Nanobody design against a putative restriction endonuclease domain-containing protein

The target is a putative restriction endonuclease domain-containing protein.

Target sequence: MVANRLRQASGAHLADGGHAAYQGLTVIHHRKAWTPDLVIAPRDLDELSDEEDLGVDASGVAAVFEVVSPGREARSRDRERKRRAYARAGIPLYVMIDDFDGEGTVSVLTSPNPDKAVYADDHRVPYGSDAVVPDGPAKGFAIGEAITKP

Starting nanobody: QVQLQESGGGLVQPGGSLRLSCAASGDTSNILAVGWYRQAPGHQRELVAVKFSGGYTKYTESVKGRFTISRDNARKMVYLQMNSLKPEDTAVYYCNALVRLSRSPEFPPADYWGQGTQVTVSS

Backbone model:
Amino acid sequence: MVANRLRQASGAHLADGGHAAYQGLTVIHHRKAWTPDLVIAPRDLDELSDEEDLGVDASGVAAVFEVVSPGREARSRDRERKRRAYARAGIPLYVMIDDFDGEGTVSVLTSPNPDKAVYADDHRVPYGSDAVVPDGPAKGFAIGEAITKP
Amino acid sequence: QVQLQESGGGLVQPGGSLRLSCAASGDTSNILAVGWYRQAPGHQRELVAVKFSGGYTKYTESVKGRFTISRDNARKMVYLQMNSLKPEDTAVYYCNALVRLSRSPEFPPADYWGQGTQVTVSS
């Protein structure tokens, strides 16, 4: 499953740094909340809370990842809302792994413009080729066939 | 449901200190953030401090270095330590909790508010 492979690979890539990959972490901006499939944020967040759900301010988030797979095809408007929301929140990196964009596309979105709610850079890579995170705590992380395969 | 009850407000001289307390009860297992807001007469309610369950803490600029939010999970308490108080800090202070009601995107998190406690800074 793409999401599980993504979590395992990102965890390995981040093992020696001050950031970790989280599933189930809620990103909060202007009293709205999202729970992306994966969030990259500072290590050891859970040391500060006993709550089942962890919430962080969007300003503490280095990256968000969303995986669009079978059974989610009708949510295209939600994908656009999330893209705009993450850009508005100033999240430096948004990666979308989308089975339904062509025959599968990884979109690496960077350079957020909060005022316009857009990412200025959209690097699109078809499944099978490596989509490489260009900057930030996850720089060099590659999303290739090992992650995107059926 | 979450219920919040504030205490610790009162009258204090400029330069003084107060500690506000907020007791949380009910279903506290899905609290994403706790915070303090304030409202002075003729003004909109404004953020003072927020502590996210993931550890991040945010303060409005005018209180940085003077106010400290903290949380005691075992006692289900949220505190606001207010030092070096100024007349412009005079307001009703409200405890707030942001609570996840559902993981479904159709149900945004809900805010819960206390009744407020008055803080008056006057010579």
């Amino acid at each position: 499953m793409v999401a599980n492979r993504l979590r395992q690979a990102s965890g390995a890539h981040l093992a020696d740094g001050g950031h970790a990959a989280y599933q189930g972490l809620t990103v909060i901006h202007h009293r709205k909340a999202w729970t992306p499939d994966l969030v990259i944020a500072p290590r050891d967040l859970d040391e500060l809370s006993d709550e089942e759900d962890l919430g962080v301010d969007a300003s503490g988030v280095a990256a968000v990842f969303e995986v669009v797979s079978p059974g989610r095809e009708a949510r295209s408007r939600d994908r656009e809302r999330k893209r705009r929301a993450y850009a508005r929140a100033g999240i430096p990196l948004y990666v979308m792994i989308d089975d339904f964009d062509g025959e599968g596309t990884v979109s690496v979105l960077t350079s957020p413009n909060p005022d316009k709610a857009v990412y200025a850079d959209d690097h699109r890579v078809p499944y099978g080729s490596d989509a490489v995170v260009p900057d930030g705590p996850a720089k060099g992380f590659a999303i290739g066939e090992a992650i995107t395969k059926p | 449901q979450v219920q919040l009850q504030e205490s610790g407000g009162g009258l204090v001289q400029p330069g003084g200190s107060l500690r506000l307390s907020c007791a949380a009860s009910g279903d506290t297992s899905n609290i994403l953030a706790v915070g303090w807001y304030r409202q002075a007469p003729g003004h909109q309610r404004e953020l003072v401090a927020v502590k996210f369950s993931g550890g991040y803490t945010k303060y409005t600029e005018s209180v940085k270095g003077r106010f400290t939010i903290s949380r005691d999970n075992a006692r289900k308490m949220v505190y606001l330590q207010m030092n070096s108080l100024k007349p412009e800090d005079t307001a009703v202070y409200y405890c707030n909790a942001l609570v996840r009601l559902s993981r479904s995107p159709e149900f945004p998190p809900a805010d819960y508010w206390g009744q407020g406690t008055q803080v008056t800074v006057s010579s």

Every structure and binding outcome here is computed, and none comes from a measurement.

Step 1 edits the binder from G to N at position 54 and G to T at position 55. In prediction, the variant looks like a far worse binder than the template, the best design so far and initially the starting nanobody. Binder G54 originally shares a backbone hydrogen bond with target G55, while binder G55 grazes target L48. The variant cannot be placed reliably, perhaps because larger side chains crowd this turn.

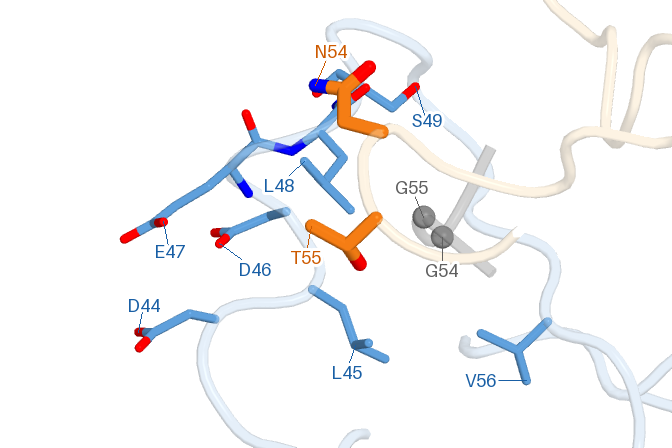
G to N at position 54 and G to T at position 55, overlaid on the template pose near target D46 and L48, with old side chains gray, new ones orange and target residues blue. Here and below, any dashes link polar atoms that lie close in one sampled model; the description keeps to bonds found in a majority of the models.

Step 2 changes F to A at position 52 and R to Y at position 103. Predicted binding is severely impaired. The template's F52 rests against target I28, V56 and D57, and its R103 forms a salt bridge with target D53. Removing both ring and charge leaves no dependable pose, and either loss may contribute.

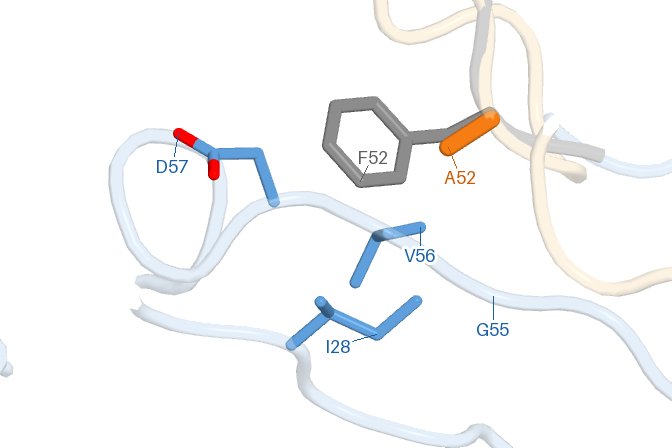
F to A at position 52, overlaid on the template pose beside target I28, V56 and D57.

Step 3 changes G to A at position 54 and Y to F at position 56. With these in place, the binder is predicted to outperform the template, and both carry forward. Binder A54 keeps the backbone bond to target G55, adds another to D46 and meets V56. Binder F56 trades the tyrosine's contacts with target D57 and S59 for packing against P42, L45, V56 and G60. Both edits plausibly suit this largely nonpolar patch.

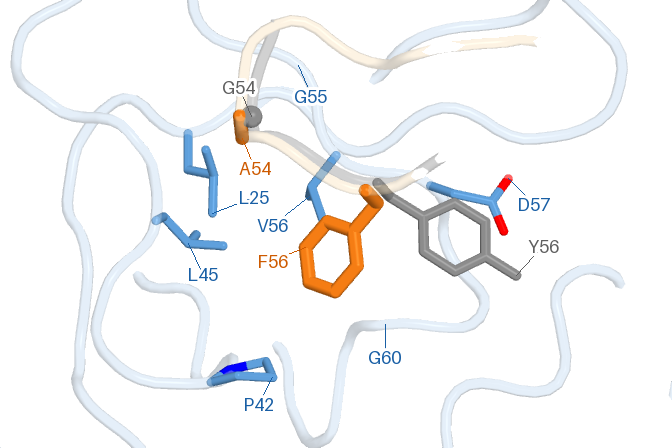
G to A at position 54 and Y to F at position 56, with target L45, G55 and V56.

Step 4 changes N to G at position 30, A to P at position 54 and D to N at position 111. In the modelled complex, the variant binds far less favorably, with no reliable placement. Proline lacks the backbone NH of binder A54, and asparagine cannot keep binder D111's salt bridge to target R31. Either seems costlier than losing binder N30's glancing contact with target D53.

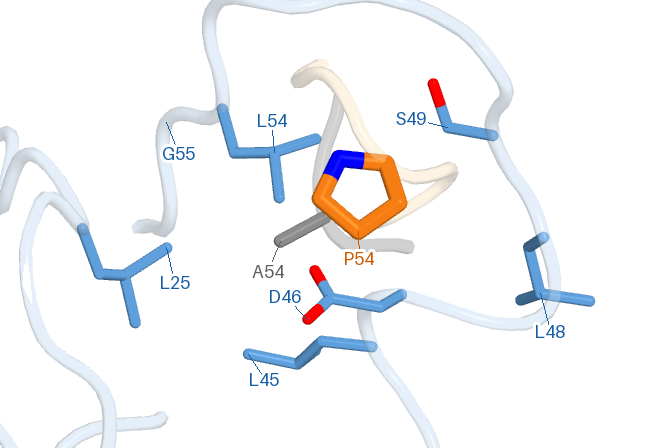
A to P at position 54, near target L45, D46 and G55.

Step 5 changes I to N at position 31 and F to A at position 52. The modelled variant looks like a worse binder than the template. Binder position 31 loses only a faint touch on target D53, whereas A52 keeps target V56 but no longer reaches I28 or D57. The missing ring is the likelier cause.

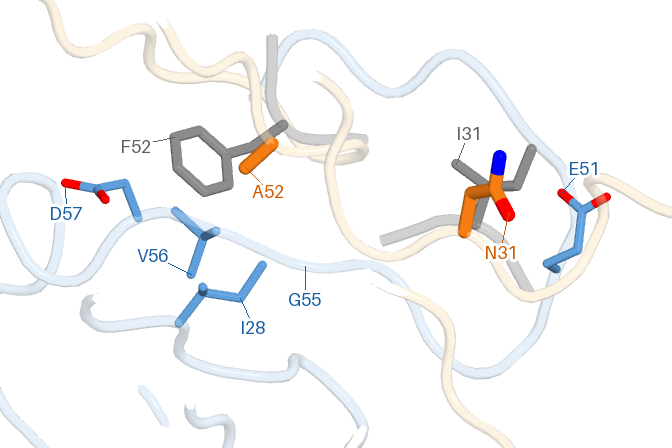
F to A at position 52 and I to N at position 31, with target I28, E51 and V56.

Step 6 changes S to A at position 29 and F to V at position 56. Predicted binding is essentially unchanged, and the template stays. Binder position 29 remains peripheral, and the valine loses the packing of binder F56. That ring therefore appears dispensable here, despite its contacts.

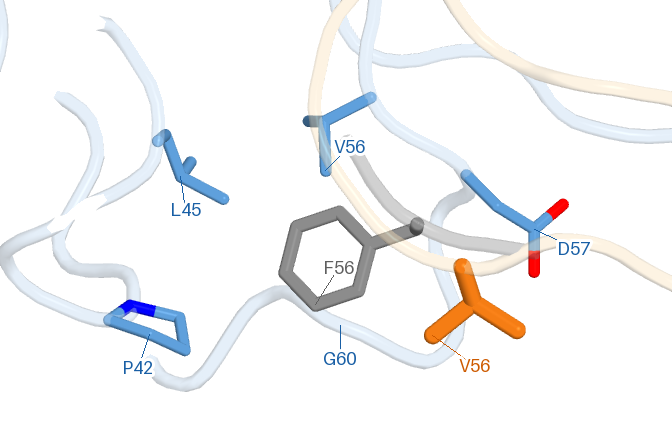
F to V at position 56, near target P42, L45 and V56.

Step 7 changes S to G at position 29, F to S at position 52 and A to V at position 54. The binder is expected to underperform the template by a wide margin, and its pose is uncertain. Serine cannot replace binder F52's broad packing, and branched valine may crowd the backbone bonds to target D46 and G55.

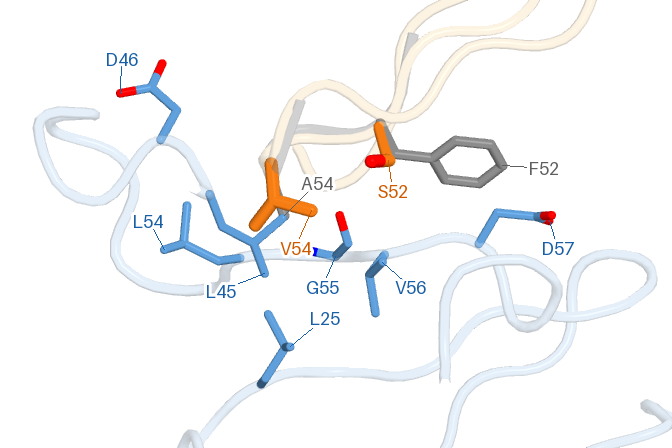
A to V at position 54 and F to S at position 52, overlaid on the template pose near target D46, G55 and V56.

Step 8 changes N to G at position 30, S to D at position 104 and P to D at position 108. In the computed complex, the variant binds far more favorably and becomes the template. Binder D108 forms a salt bridge with target K32, where proline made no lasting contact. Neighboring loop residues also engage: binder P105 bonds to the backbone of target T35, E106 meets target W34, and F107 meets target T26. Binder G30 only grazes the target, and D104 stays clear. The new charge pair and a better seated loop may explain the gain, though no edit is isolated.

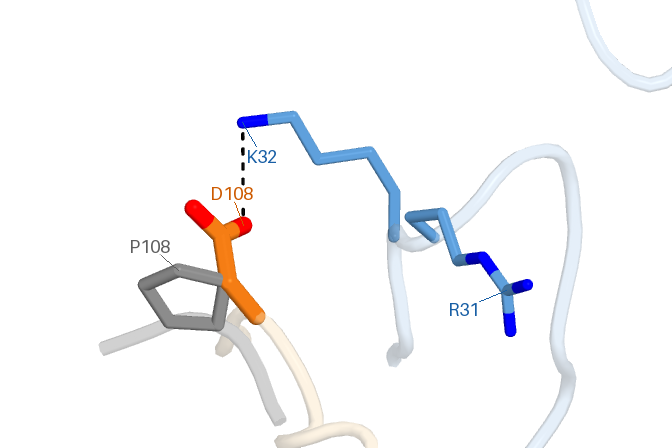
P to D at position 108, with target R31 and K32.

Step 9 changes S to I at position 29. In prediction, the variant looks neither better nor worse than the template, and is not kept. Unlike the serine, binder I29 lies against target E51 and makes a backbone bond with D53. These added contacts bring no evident benefit.

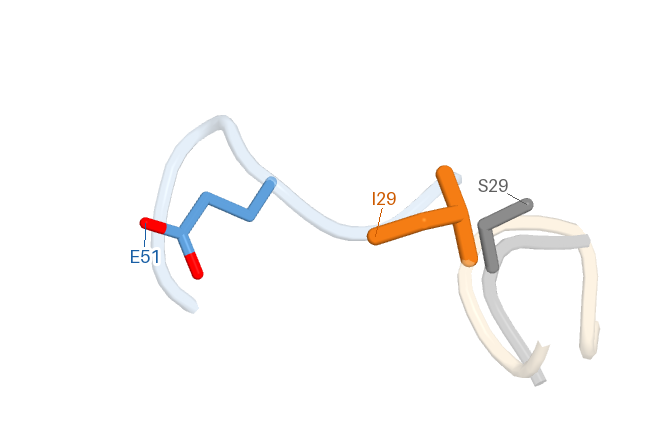
S to I at position 29, beside target E51.

Step 10 changes F to H at position 56, E to I at position 106 and P to F at position 109. Computed binding is impaired. Binder H56 only skims the target, I106 leaves target W34 for A74, and F109 exchanges target K32 for T26. The binder also shifts, parting its L32 from target I28, so the cost cannot be pinned on one edit.

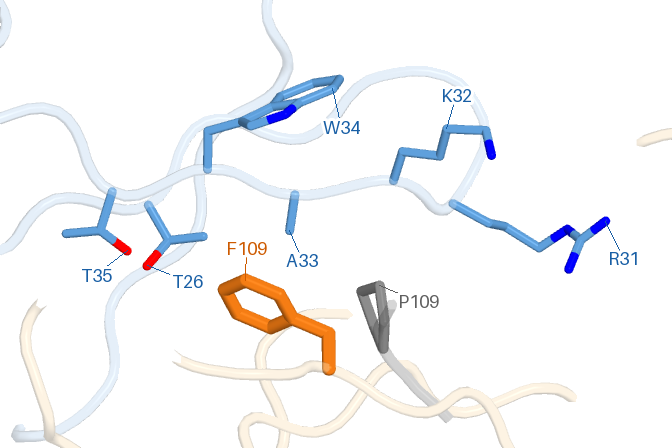
P to F at position 109, with target T26, K32 and A33.

Step 11 changes E to N at position 106. With this edit alone, the binder is predicted to underperform the template. Binder E106 hydrogen bonds to target W34 and lies against it, while the shorter, neutral asparagine merely brushes D78, R81 and K82. Binder F107 also loses its backbone bond to target A33, suggesting that glutamate helps seat the loop.

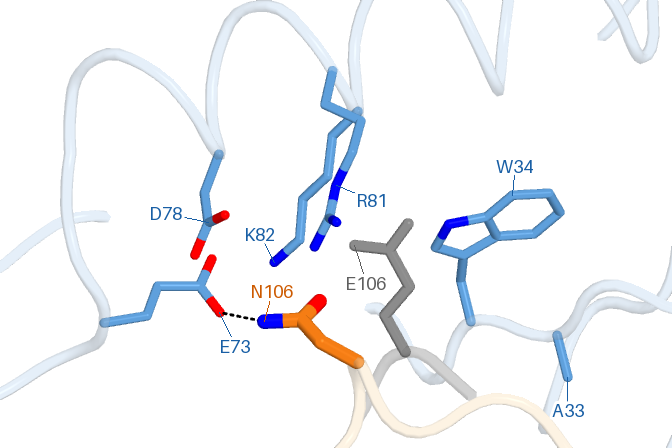
E to N at position 106, near target W34, D78, R81 and K82.

Step 12 changes I to R at position 31, E to W at position 106 and D to Y at position 108. The modelled variant binds less favorably. The new aromatic residues still touch target W34 and K32, but the hydrogen bond and salt bridge there disappear. A new salt bridge from binder R31 to target E51 apparently does not compensate.

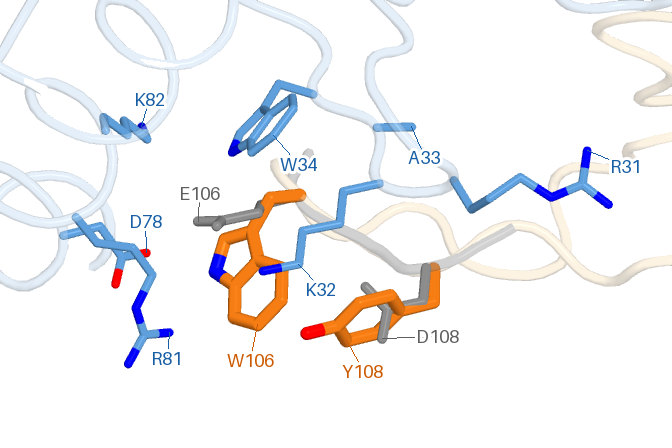
E to W at position 106 and D to Y at position 108, with target K32 and W34.

Step 13 changes L to G at position 32, G to Q at position 55 and L to Q at position 98. The variant looks like a far worse binder in prediction, with no trustworthy pose. Both template leucines contact target I28, and binder L32 also reaches T26 and D53. Stripping this nonpolar cover is a plausible cause, although the edit at position 55 may contribute.

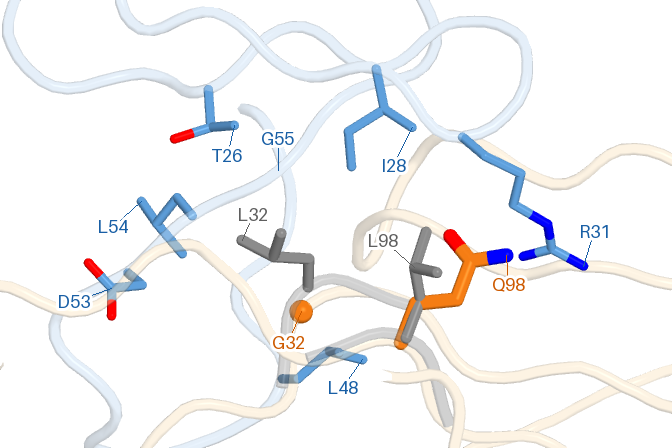
L to G at position 32 and L to Q at position 98, overlaid on the template pose near target T26 and I28.

Step 14 changes S to N at position 29 and S to L at position 53. Predicted binding is impaired. Binder L53 keeps the backbone pairing with target G55 but lacks serine's additional hydrogen bond to it. Since position 29 tolerates other edits, the lost hydroxyl is the likelier explanation.

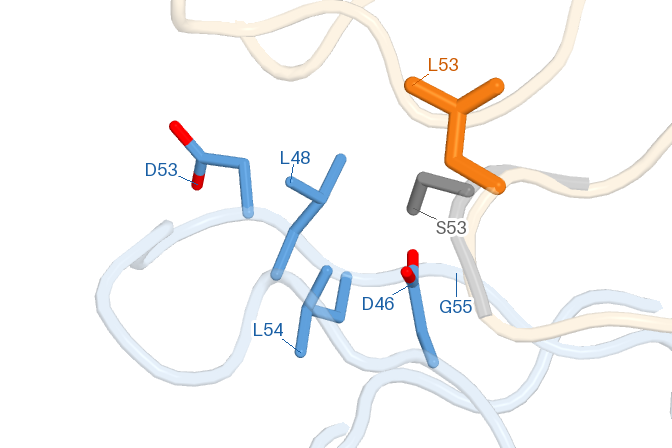
S to L at position 53, beside target D53, L54 and G55.

Step 15 changes L to E at position 32, K to Q at position 58 and R to D at position 100. The binder is expected to fall far short of the template and finds no convincing pose. The edits remove salt bridges from binder K58 to target D57 and from binder R100 to target D53. They also put acidic side chains near that same D53, probably causing repulsion.

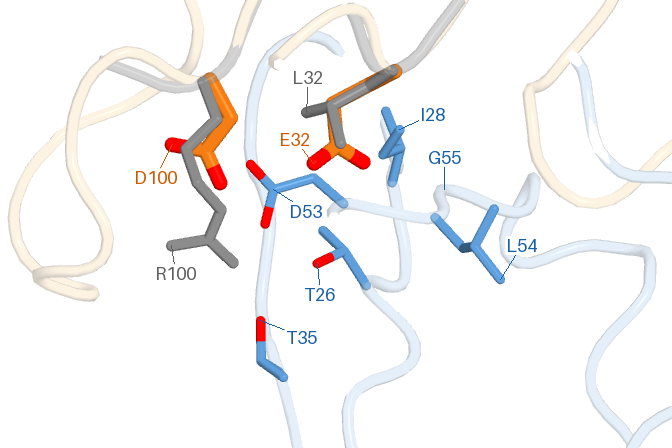
L to E at position 32 and R to D at position 100, overlaid on the template pose near target T26, I28 and D53.

Step 16 changes F to R at position 52. In the computed complex, the variant binds far less favorably and has no settled placement. Binder F52 spans target I28, G55, V56 and D57. Arginine is also large and might pair with the aspartate, so the result suggests that this site needs nonpolar surface as well as bulk.

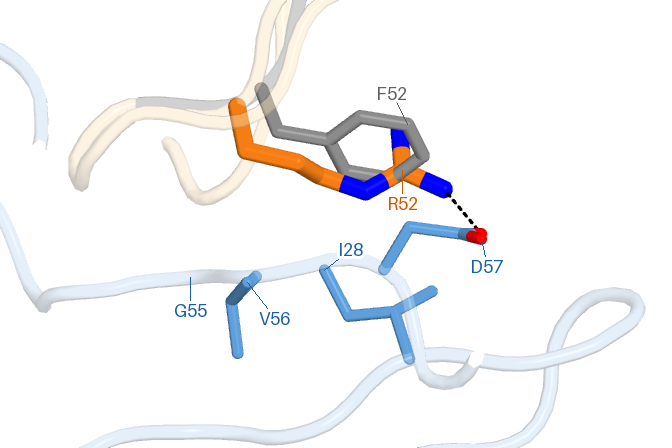
F to R at position 52, overlaid on the template pose beside target I28, V56 and D57.

Step 17 changes F to P at position 52, S to T at position 53 and D to N at position 111. The modelled variant looks like a far worse binder. Binder P52 misses target I28, and N111 touches target R31 without a salt bridge. The pose moves, separating binder L32 from target I28 and breaking binder K58's salt bridge. New contacts, including binder R103 with target E52, seem insufficient to offset this.

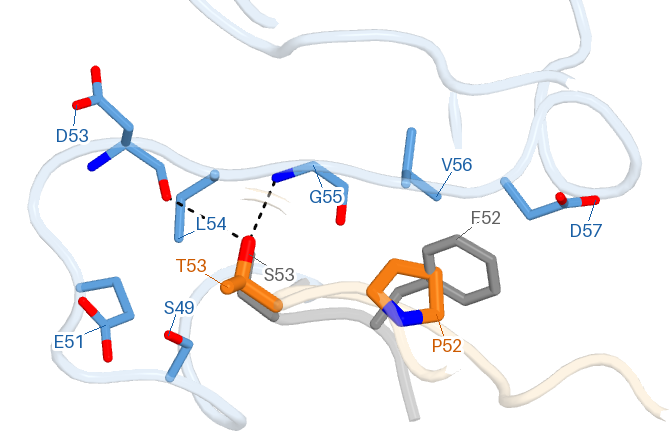
S to T at position 53 and F to P at position 52, with target E51, G55 and V56.

Step 18 changes S to T at position 102. Predicted binding is improved, and the edit is kept. Neither residue makes a persistent contact with the target, so the contacts do not explain the gain.

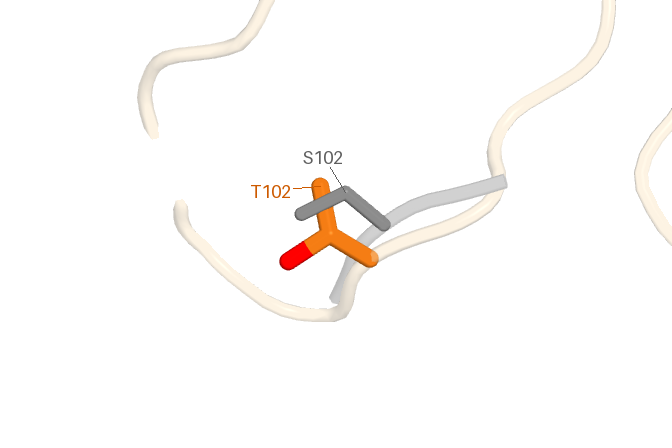
S to T at position 102, with no target residue close enough to draw.

The best design, predicted to bind far better than the start, combines the edits of steps 3, 8 and 18: QVQLQESGGGLVQPGGSLRLSCAASGDTSGILAVGWYRQAPGHQRELVAVKFSAGFTKYTESVKGRFTISRDNARKMVYLQMNSLKPEDTAVYYCNALVRLTRDPEFDPADYWGQGTQVTVSS

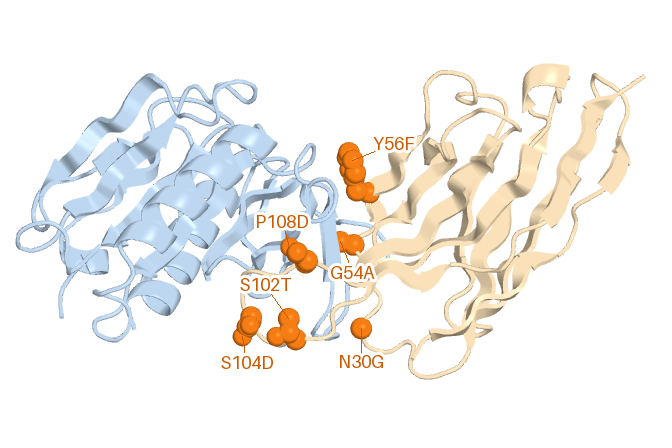
The final complex, with the target pale blue, the binder pale orange and side chains that differ from the start as orange spheres.

The predictions favor a nonpolar center, with binder F52 and L32 covering target I28, and small residues at binder positions 53 and 54, serine and alanine, bonding to the backbone at target G55. Around this they favor complementary charges: binder K58 and R103 facing target D57 and D53, and binder E106, D108 and D111 facing target R81, K32 and R31. Binder E106 also rests on target W34, and binder R100 hydrogen bonds to target T26 and T35. Threonine is preferred at binder position 102 for unclear reasons, while positions 29 and 56 allow some variation. The predictions disfavor replacing binder F52 with a small or charged residue or E106 with asparagine. On the evidence of combined edits, they also disfavor crowding binder positions 53 to 55 and removing or reversing the paired charges.